# Reading a Binder Interface: Changes Against a DUF1697 Domain

Picture a tyrosine on a strand of the target, its ring flanked by a second tyrosine and its hydroxyl free to hydrogen-bond. What should a binder place against it? The target is a DUF1697 domain-containing protein from Tenacibaculum, and the binder is a small helical protein. A structure prediction model produced every structure and binding outcome discussed here; none was measured in a laboratory.

Target sequence: MKTYIILLRGINVSGKNKLPMVALRKLLETLGFENISTYIQSGNIALSASMAKEEIATTIADGIRNSFAYEVPVFVYSVEEWKDLIQRSPFRDKEEKQQYFTFLSQNITMSEMEGFAKNDTFLIIEDVVYVNVIDGYGNSKLSTLFFENKLNVKATTRNFNTTIKLLELATNINE

Starting binder: SEEEELNVDLTEAQQSAVSAVVELLRKTGNADALEAAMRAVYENVLGRPPESRERLLRFFEQFLEQ

Predicted complex (target, then binder):
Amino acid sequence: MKTYIILLRGINVSGKNKLPMVALRKLLETLGFENISTYIQSGNIALSASMAKEEIATTIADGIRNSFAYEVPVFVYSVEEWKDLIQRSPFRDKEEKQQYFTFLSQNITMSEMEGFAKNDTFLIIEDVVYVNVIDGYGNSKLSTLFFENKLNVKATTRNFNTTIKLLELATNINE
Amino acid sequence: SEEEELNVDLTEAQQSAVSAVVELLRKTGNADALEAAMRAVYENVLGRPPESRERLLRFFEQFLEQ
């Protein structure tokens, strides 16, 4: 079995796609996943799986559709991939509350894209947009929707604290 | 605690108020202009003022992140 980090896009958002964490964990158990941990209600999951990584996303998406009738994009990373994407951040020396990770449904093959919105900055490396916001995420134009439209992909965003917490949860499984 | 704020169950009326503020935040990208509305909604939902501007912003951020 191998440990994975999994993100769900757009559950429990403003009264849409209501999915209690108890029900999510039970569904994942029924689908054959083990050592399941969730963090808060936004679809942050660490678990063990024996199926191929490529099958995990479709298995979870199908399970959610069949049980809840929701179409939920699913993002899957190995622990090694998660460590690597954290280590590659160009904003590692910035304040933690300024740092956000927008995860993309596919790799972006253009050489590094970077940009600005007012004082906020971003850099795209493969399947992650690294975002540094100066005056709070709610004051930024660099939203999940901005990148979905710009790049024509599905995306989901997590702050630095959540991203690190998921590494902790996944590492505890591997003990 | 922060985790209680991030896991709070909302009534339908509270969900509507949160959704209205979140939509305006997405459209304007200007939390400073919406701070009074954000504080009013936060206090209605949690029954107390936020401990800091950072806690206020983090509460709404969870809905912007998806």
């Amino acid at each position: 079995m191998k440990t994975y980090i999994i993100l769900l896009r757009g559950i429990n958002v403003s009264g849409k796609n209501k999915l209690p964490m108890v029900a999510l964990r039970k569904l994942l158990e029924t689908l054959g996943f083990e050592n399941i941990s969730t963090y808060i209600q936004s679809g942050n999951i660490a678990l063990s799986a024996s199926m191929a990584k490529e099958e995990i996303a479709t298995t979870i998406a199908d399970g959610i559709r069949n049980s809840f009738a929701y179409e939920v994009p699913v993002f899957v990373y190995s622990v090694e991939e998660w460590k690597d994407l954290i280590q590659r951040s160009p904003f590692r020396d910035k304040e933690e509350k300024q740092q956000y990770f927008t995860f993309l449904s596919q790799n972006i093959t253009m050489s590094e894209m970077e940009g600005f919105a007012k004082n906020d900055t971003f850099l795209i490396i493969e399947d992650v947009v690294y975002v540094n916001v100066i005056d709070g995420y709610g004051n930024s134009k660099l939203s999940t929707l901005f990148f979905e439209n710009k790049l024509n992909v599905k995306a989901t965003t997590r702050n630095f604290n959540t991203t690190i917490k998921l590494l902790e949860l996944a590492t505890n499984i591997n003990e | 605690s922060e985790e209680e704020e991030l896991n709070v169950d909302l009534t339908e009326a509270q969900q509507s108020a949160v959704s209205a503020v979140v939509e305006l935040l997405r459209k304007t990208g200007n939390a400073d202009a919406l701070e009074a509305a954000m504080r009013a909604v936060y206090e209605n939902v949690l029954g107390r003022p936020p401990e800091s501007r950072e806690r206020l912003l983090r509460f709404f951020e969870q809905f912007l992140e998806q």

That tyrosine is target Y100, and its neighbour is Y137. Around them lie a loop from R9 to K18, a strand edge at Y39 to Q41, and a turn from D135 to N139. In the starting model, binder E61 hydrogen-bonds to Y100, L64 packs on Y137, and L6 rests on I40. This starting binder is our first template. A change predicted to improve binding enters the template; any other is dropped.

## A31V

Q: Should I expect A31V to leave binding to the target intact, or change it?

A: Change it, for the worse, the model predicts, so the template stays. A31 sits on helix 3, packed against target G138, with its backbone hydrogen-bonded to N139. With V31 the model finds no placement it trusts, so the new contacts are unknown. Perhaps a branched, greasy side chain with nothing polar to offer suits this close spot poorly.

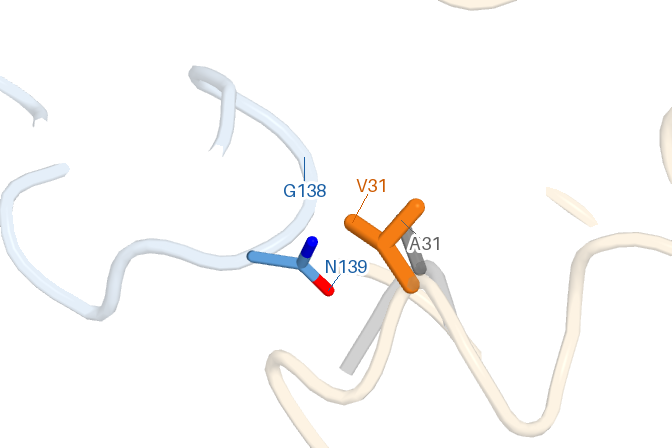
A31V beside target G138 and N139, with the old side chain in gray, the new one in orange and the target's residues in blue. Dashes in these pictures mark polar contacts in a single prediction; the description keeps to bonds found in a majority of the models.

## E61W

Q: Is the E61W variant predicted to be the better binder here?

A: No, predicted comparable, and the template is kept. On helix 4, E61 hydrogen-bonds to Y100 and packs on Y100 and Y137. W61 holds no lasting contact with the target. Elsewhere, binder E3 now packs on Y39 and N7 on I40, which may offset the loss.

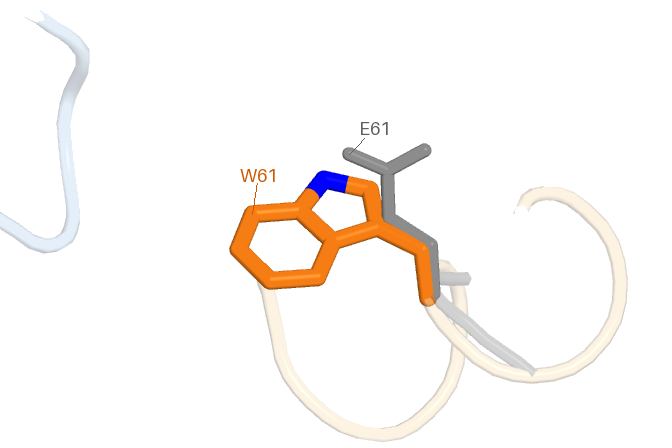
E61W, with no target residue close enough to be drawn.

## R26F + G29S + R53Y

Q: Evaluate the effect of R26F + G29S + R53Y on the affinity of the binder for the target.

A: Affinity decreases, by prediction, and the template stands. R26, on helix 2, had no lasting target contact. G29, in the next loop, only brushed G138 to K141, and R53, on helix 4, lightly touched N139. The model cannot place the new binder reliably. The contacts don't explain the loss, and no single change can be blamed.

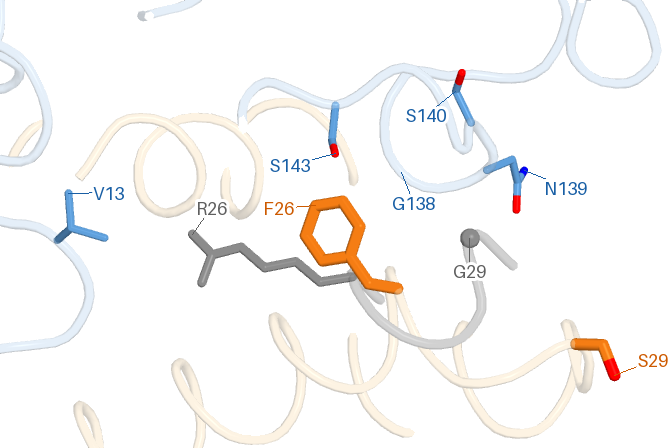
R26F and G29S near target V13, G138, N139, S140 and S143.

## E61H

Q: For my report I need a short answer, if you would be so kind: what is the expected effect of E61H on binding?

A: Expected to diminish binding; the template is unchanged. We return to E61, with its hydrogen bond to Y100 and its packing on both tyrosines. H61 gets no trustworthy placement. Is the lost hydrogen bond to blame? Not by itself, since W61 lost it too at no predicted cost. The contacts leave this one unexplained.

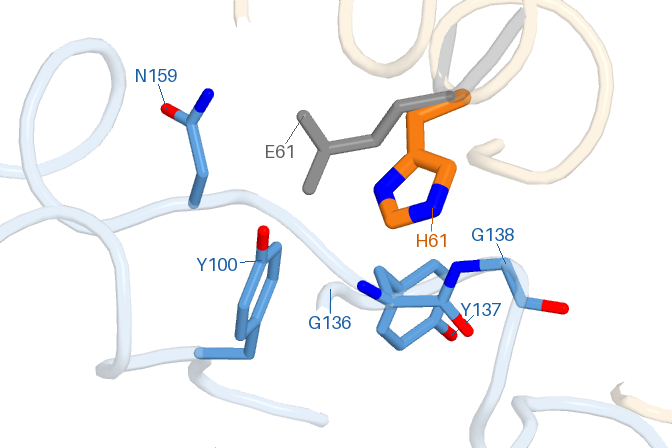
E61H near target Y100, G136, Y137, G138 and N159.

## Q15D + L25I + G29L

Q: Should I expect Q15D + L25I + G29L to leave binding to the target intact, or change it?

A: Change it, for the worse, according to the model, and the template holds. On helix 2, Q15 packs on target G15 and L25 on G138, while G29 merely grazes the turn beyond. Once all three are replaced, no reliable arrangement emerges. Since they changed together, we cannot say which one matters.

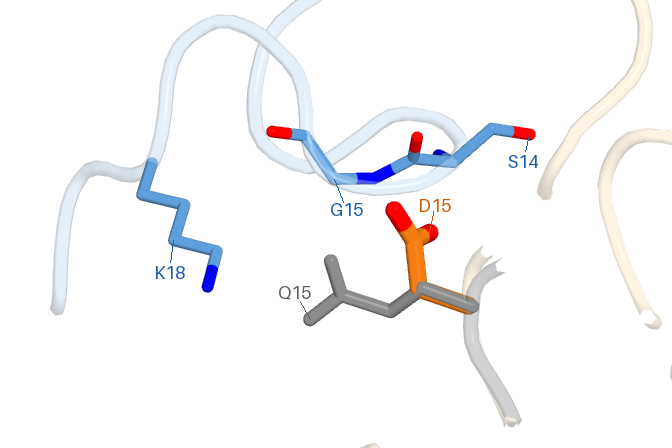
Q15D near target S14, G15 and K18.

## E65L

Q: Is the E65L variant predicted to be the better binder here?

A: Yes, predicted better, and L65 joins the template. Near the end of the chain, E65 packed on T157, and its side chain hydrogen-bonded to the backbone of N159. L65 gives up that hydrogen bond but packs on Y100, Y137 and T157. Its backbone keeps a bond to T144 and gains one with the backbone of T157. Elsewhere, R53 forms a salt bridge with D135, while L6 loses its backbone bond to Q41. A likely reason for the gain is that a greasy side chain suits the two tyrosine rings better than a charged one.

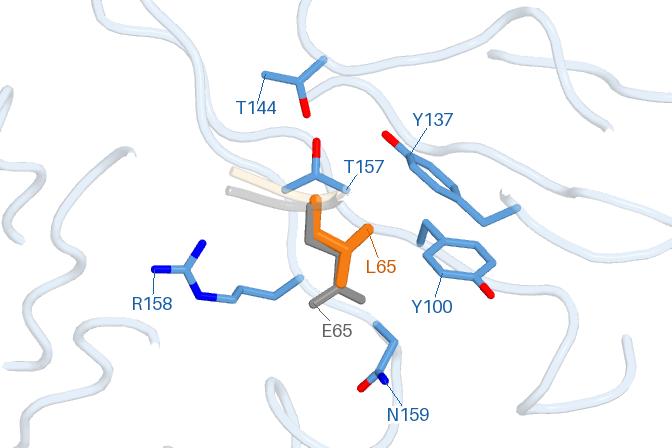
E65L among target Y100, Y137, T144, T157, R158 and N159.

## S19Y

Q: Evaluate the effect of S19Y on the affinity of the binder for the target.

A: Affinity increases, the model predicts, and Y19 is carried forward beside L65. On helix 2, the S19 side chain hydrogen-bonded to the backbone of S14. Y19 instead hydrogen-bonds to N12 and packs on G15 and K18. The whole binder shifts: E4 gains a salt bridge with K165 and N7 reaches T38 and Y39, while L6 leaves I40 and A31 loses its bond to N139. The shift also takes D32 away from the like charge of D135. The larger aromatic side chain probably helps by covering more of the loop, though the shift clouds the credit.

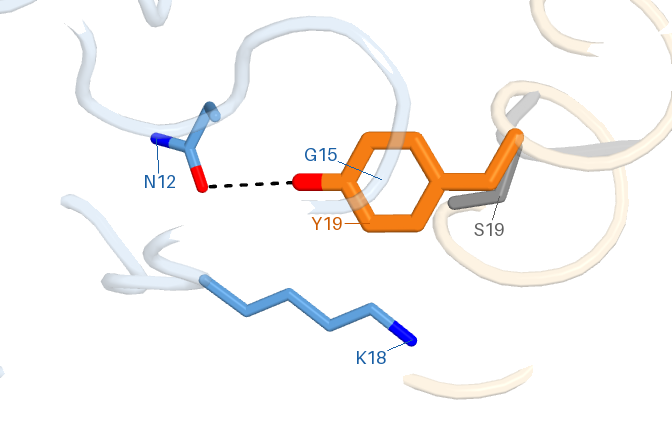
S19Y beside target N12, G15 and K18.

## V8I + A31Q + Q66E

Q: For my report I need a short answer, if you would be so kind: what is the expected effect of V8I + A31Q + Q66E on binding?

A: Expected to enhance binding, so all three enter the template. I8, in the loop after helix 1, keeps the backbone bond to Q41 that V8 had. A31 had no lasting contact in the shifted pose; the Q31 side chain hydrogen-bonds to the backbone of G138 and packs on G138 and N139, and its backbone bonds to N139. Q66 hydrogen-bonded to R9, where E66 forms a salt bridge. The binder shifts again: L6 regains I40 and Q41, and Y19 reaches V13, but E4 loses K165 and N7 loses T38 and Y39. The new polar and charged contacts plausibly help, but the gain belongs to the trio.

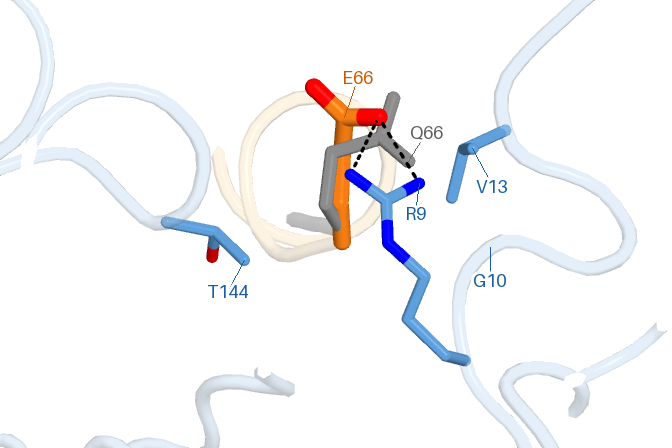
Q66E near target R9, G10, V13 and T144.

## F63H

Q: Should I expect F63H to leave binding to the target intact, or change it?

A: Change it, for the worse, by prediction; the template remains. F63, on helix 4, packs on V13. H63 only skims N12 and V13. R26 gains a hydrogen bond to S14, but Y19 loses its own to the backbone there. The weakened packing on V13 is a reasonable suspect.

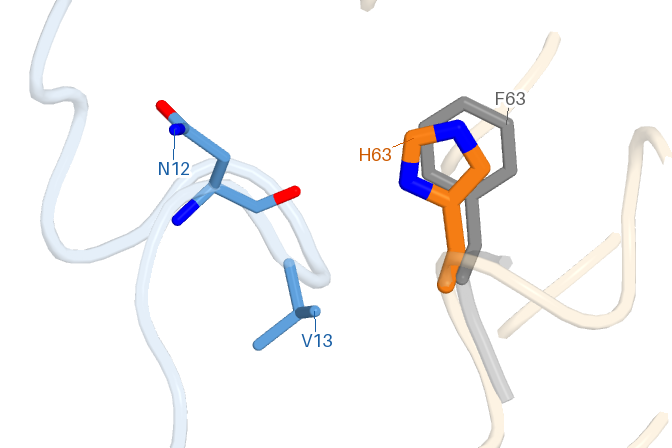
F63H beside target N12 and V13.

## I8F

Q: Is the I8F variant predicted to be the better binder here?

A: No, predicted worse, and I8 stays in the template. I8 offers a backbone hydrogen bond to Q41. F8 makes no lasting contact, and neighbouring L6 comes off I40. The bulkier ring may simply fit this stretch badly.

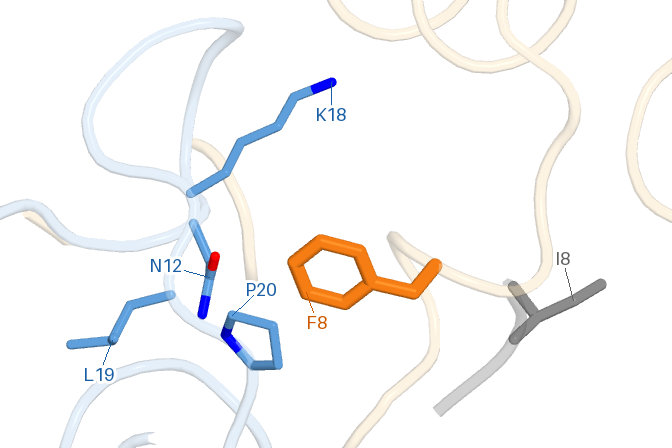
I8F near target N12, K18, L19 and P20.

## L64V

Q: Evaluate the effect of L64V on the affinity of the binder for the target.

A: Affinity decreases, and by a wide margin in the prediction, so the template keeps L64. That leucine, on helix 4, packs on Y137; V64 makes only faint contact with Y137 and V13. L6 and I8 lose their backbone bonds to Q41, and Y19 leaves V13, while R26 gains a hydrogen bond to S14. Valine is shorter, and probably fills the space beside Y137 less well.

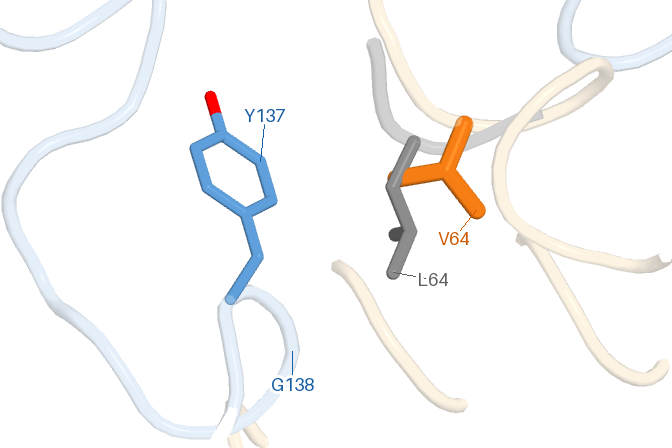
L64V beside target Y137 and G138.

## Y19R

Q: For my report I need a short answer, if you would be so kind: what is the expected effect of Y19R on binding?

A: Expected to diminish binding; the template keeps Y19. That side chain packs on V13, S14 and G15 and hydrogen-bonds to the backbone of S14. R19 keeps the hydrogen bond but packs on S14 alone. Farther off, E3 loses Y39 and D32 loses its bonds to N139. The missing aromatic surface is a likely reason.

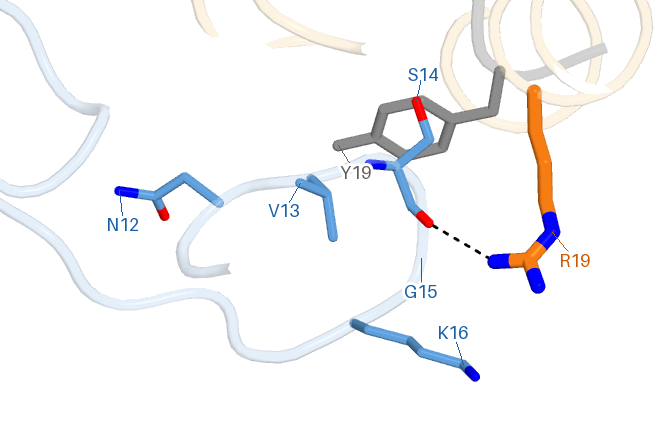
Y19R near target N12, V13, S14, G15 and K16.

## R26Q + F63Y + L65Q

Q: Should I expect R26Q + F63Y + L65Q to leave binding to the target intact, or change it?

A: Change it, much for the worse, the model predicts, and the template stands. R26 lightly touched V13; Q26 hydrogen-bonds to S14. F63 packed on V13; Y63 makes only loose contacts around the loop. L65 packed on Y100, Y137, T157 and R158; Q65 loses both tyrosines and has only light contacts left. L6 also loses its bond to Q41, and Y19 its bond to S14. Swapping a greasy side chain for a polar one beside two tyrosines may hurt, but the changes came together.

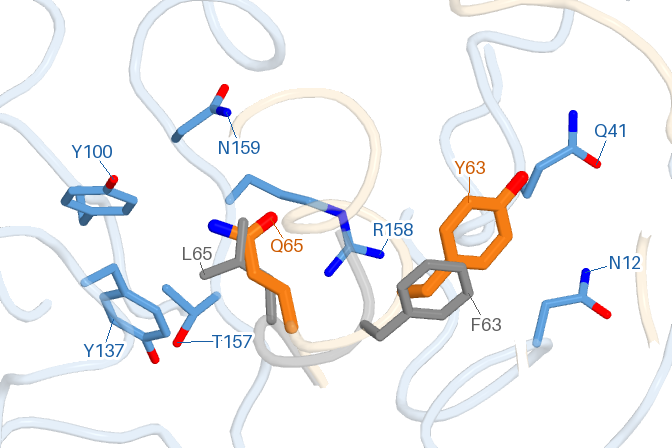
L65Q and F63Y near target N12, Q41, Y100, Y137, T157, R158 and N159.

## F63T

Q: Is the F63T variant predicted to be the better binder here?

A: No, predicted comparable, so the template keeps F63. T63, though smaller, still packs on V13, which may be why little is lost. L6 and I8 give up their backbone bonds to Q41, but N7 hydrogen-bonds to Q41, E3 forms a salt bridge with K165, and Q31 packs on G136.

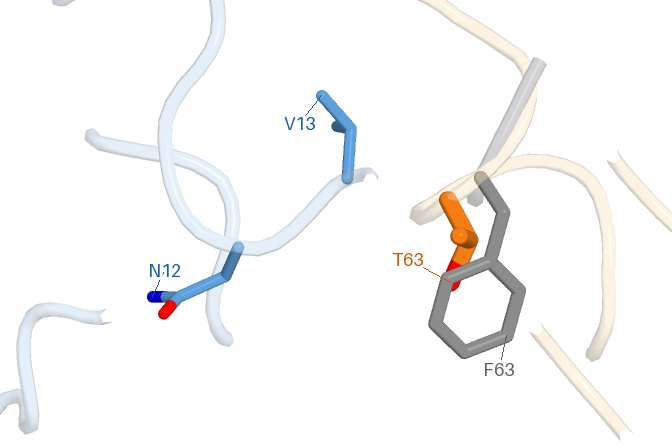
F63T beside target N12 and V13.

## E61F + L65R + E66W

Q: Evaluate the effect of E61F + L65R + E66W on the affinity of the binder for the target.

A: Affinity decreases sharply, by prediction, and the template is untouched. E61 hydrogen-bonds to Y100 and N159, L65 packs on the tyrosines, and E66 holds R9 by a salt bridge. With all three replaced, the model has no dependable placement. Placing positive R65 near R158 and removing the negative charge facing R9 may both be unfavourable, but the shares cannot be separated.

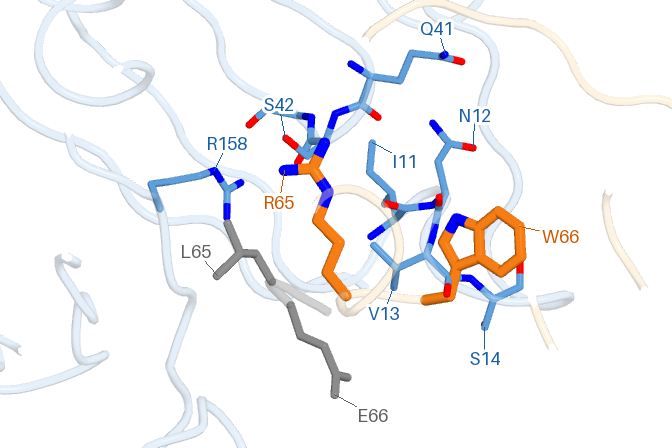
E66W and L65R near target I11, N12, V13, S14, Q41, S42, G43 and R158.

## E66Q

Q: For my report I need a short answer, if you would be so kind: what is the expected effect of E66Q on binding?

A: Expected to diminish binding, so E66 stays. Q66 keeps the backbone bonds to G10 and T156 and the packing on T144, but loses the salt bridge and packing on R9. Glutamine is close to glutamate in size but has no charge, so the lost charge pairing is the likely reason.

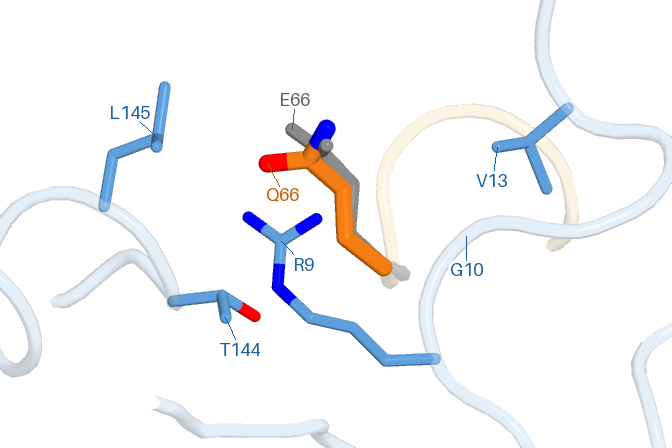
E66Q near target R9, G10, V13, T144 and L145.

## The final binder

The best design overall is the one carrying V8I + S19Y + A31Q + E65L + Q66E, predicted to bind far better than the starting binder.

Final binder: SEEEELNIDLTEAQQSAVYAVVELLRKTGNQDALEAAMRAVYENVLGRPPESRERLLRFFEQFLLE

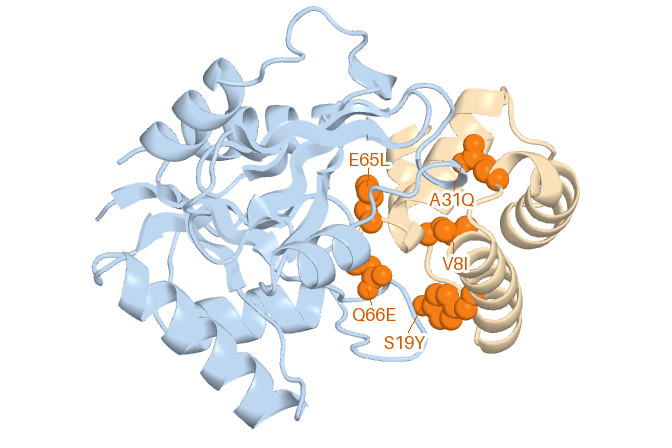
The whole final complex, with the target in pale blue, the binder in pale orange and the side chains that differ from the start as orange spheres.

## What this target wants from a binder

The predictions favor greasy side chains beside Y100 and Y137: leucine at 65 rather than glutamate, and leucine at 64 rather than the shorter valine. Glutamine and arginine at 65 appeared only in poor combinations, so the case against them is suggestive.

Against the loop at V13 to G15, they favor tyrosine at 19 over serine or arginine. Position 63 should keep its packing on V13, which phenylalanine and threonine do and histidine does not. At 66 they favor glutamate, whose charge pairs with R9; glutamine there is predicted to be worse.

Position 8 does better with isoleucine than with phenylalanine, though the step from valine was never tested alone. At 31, glutamine looks promising beside G138 and N139 but arrived in company, while valine in the starting binder is best avoided. Position 61 is harder to read: glutamate and tryptophan came out level in the starting binder, and histidine worse.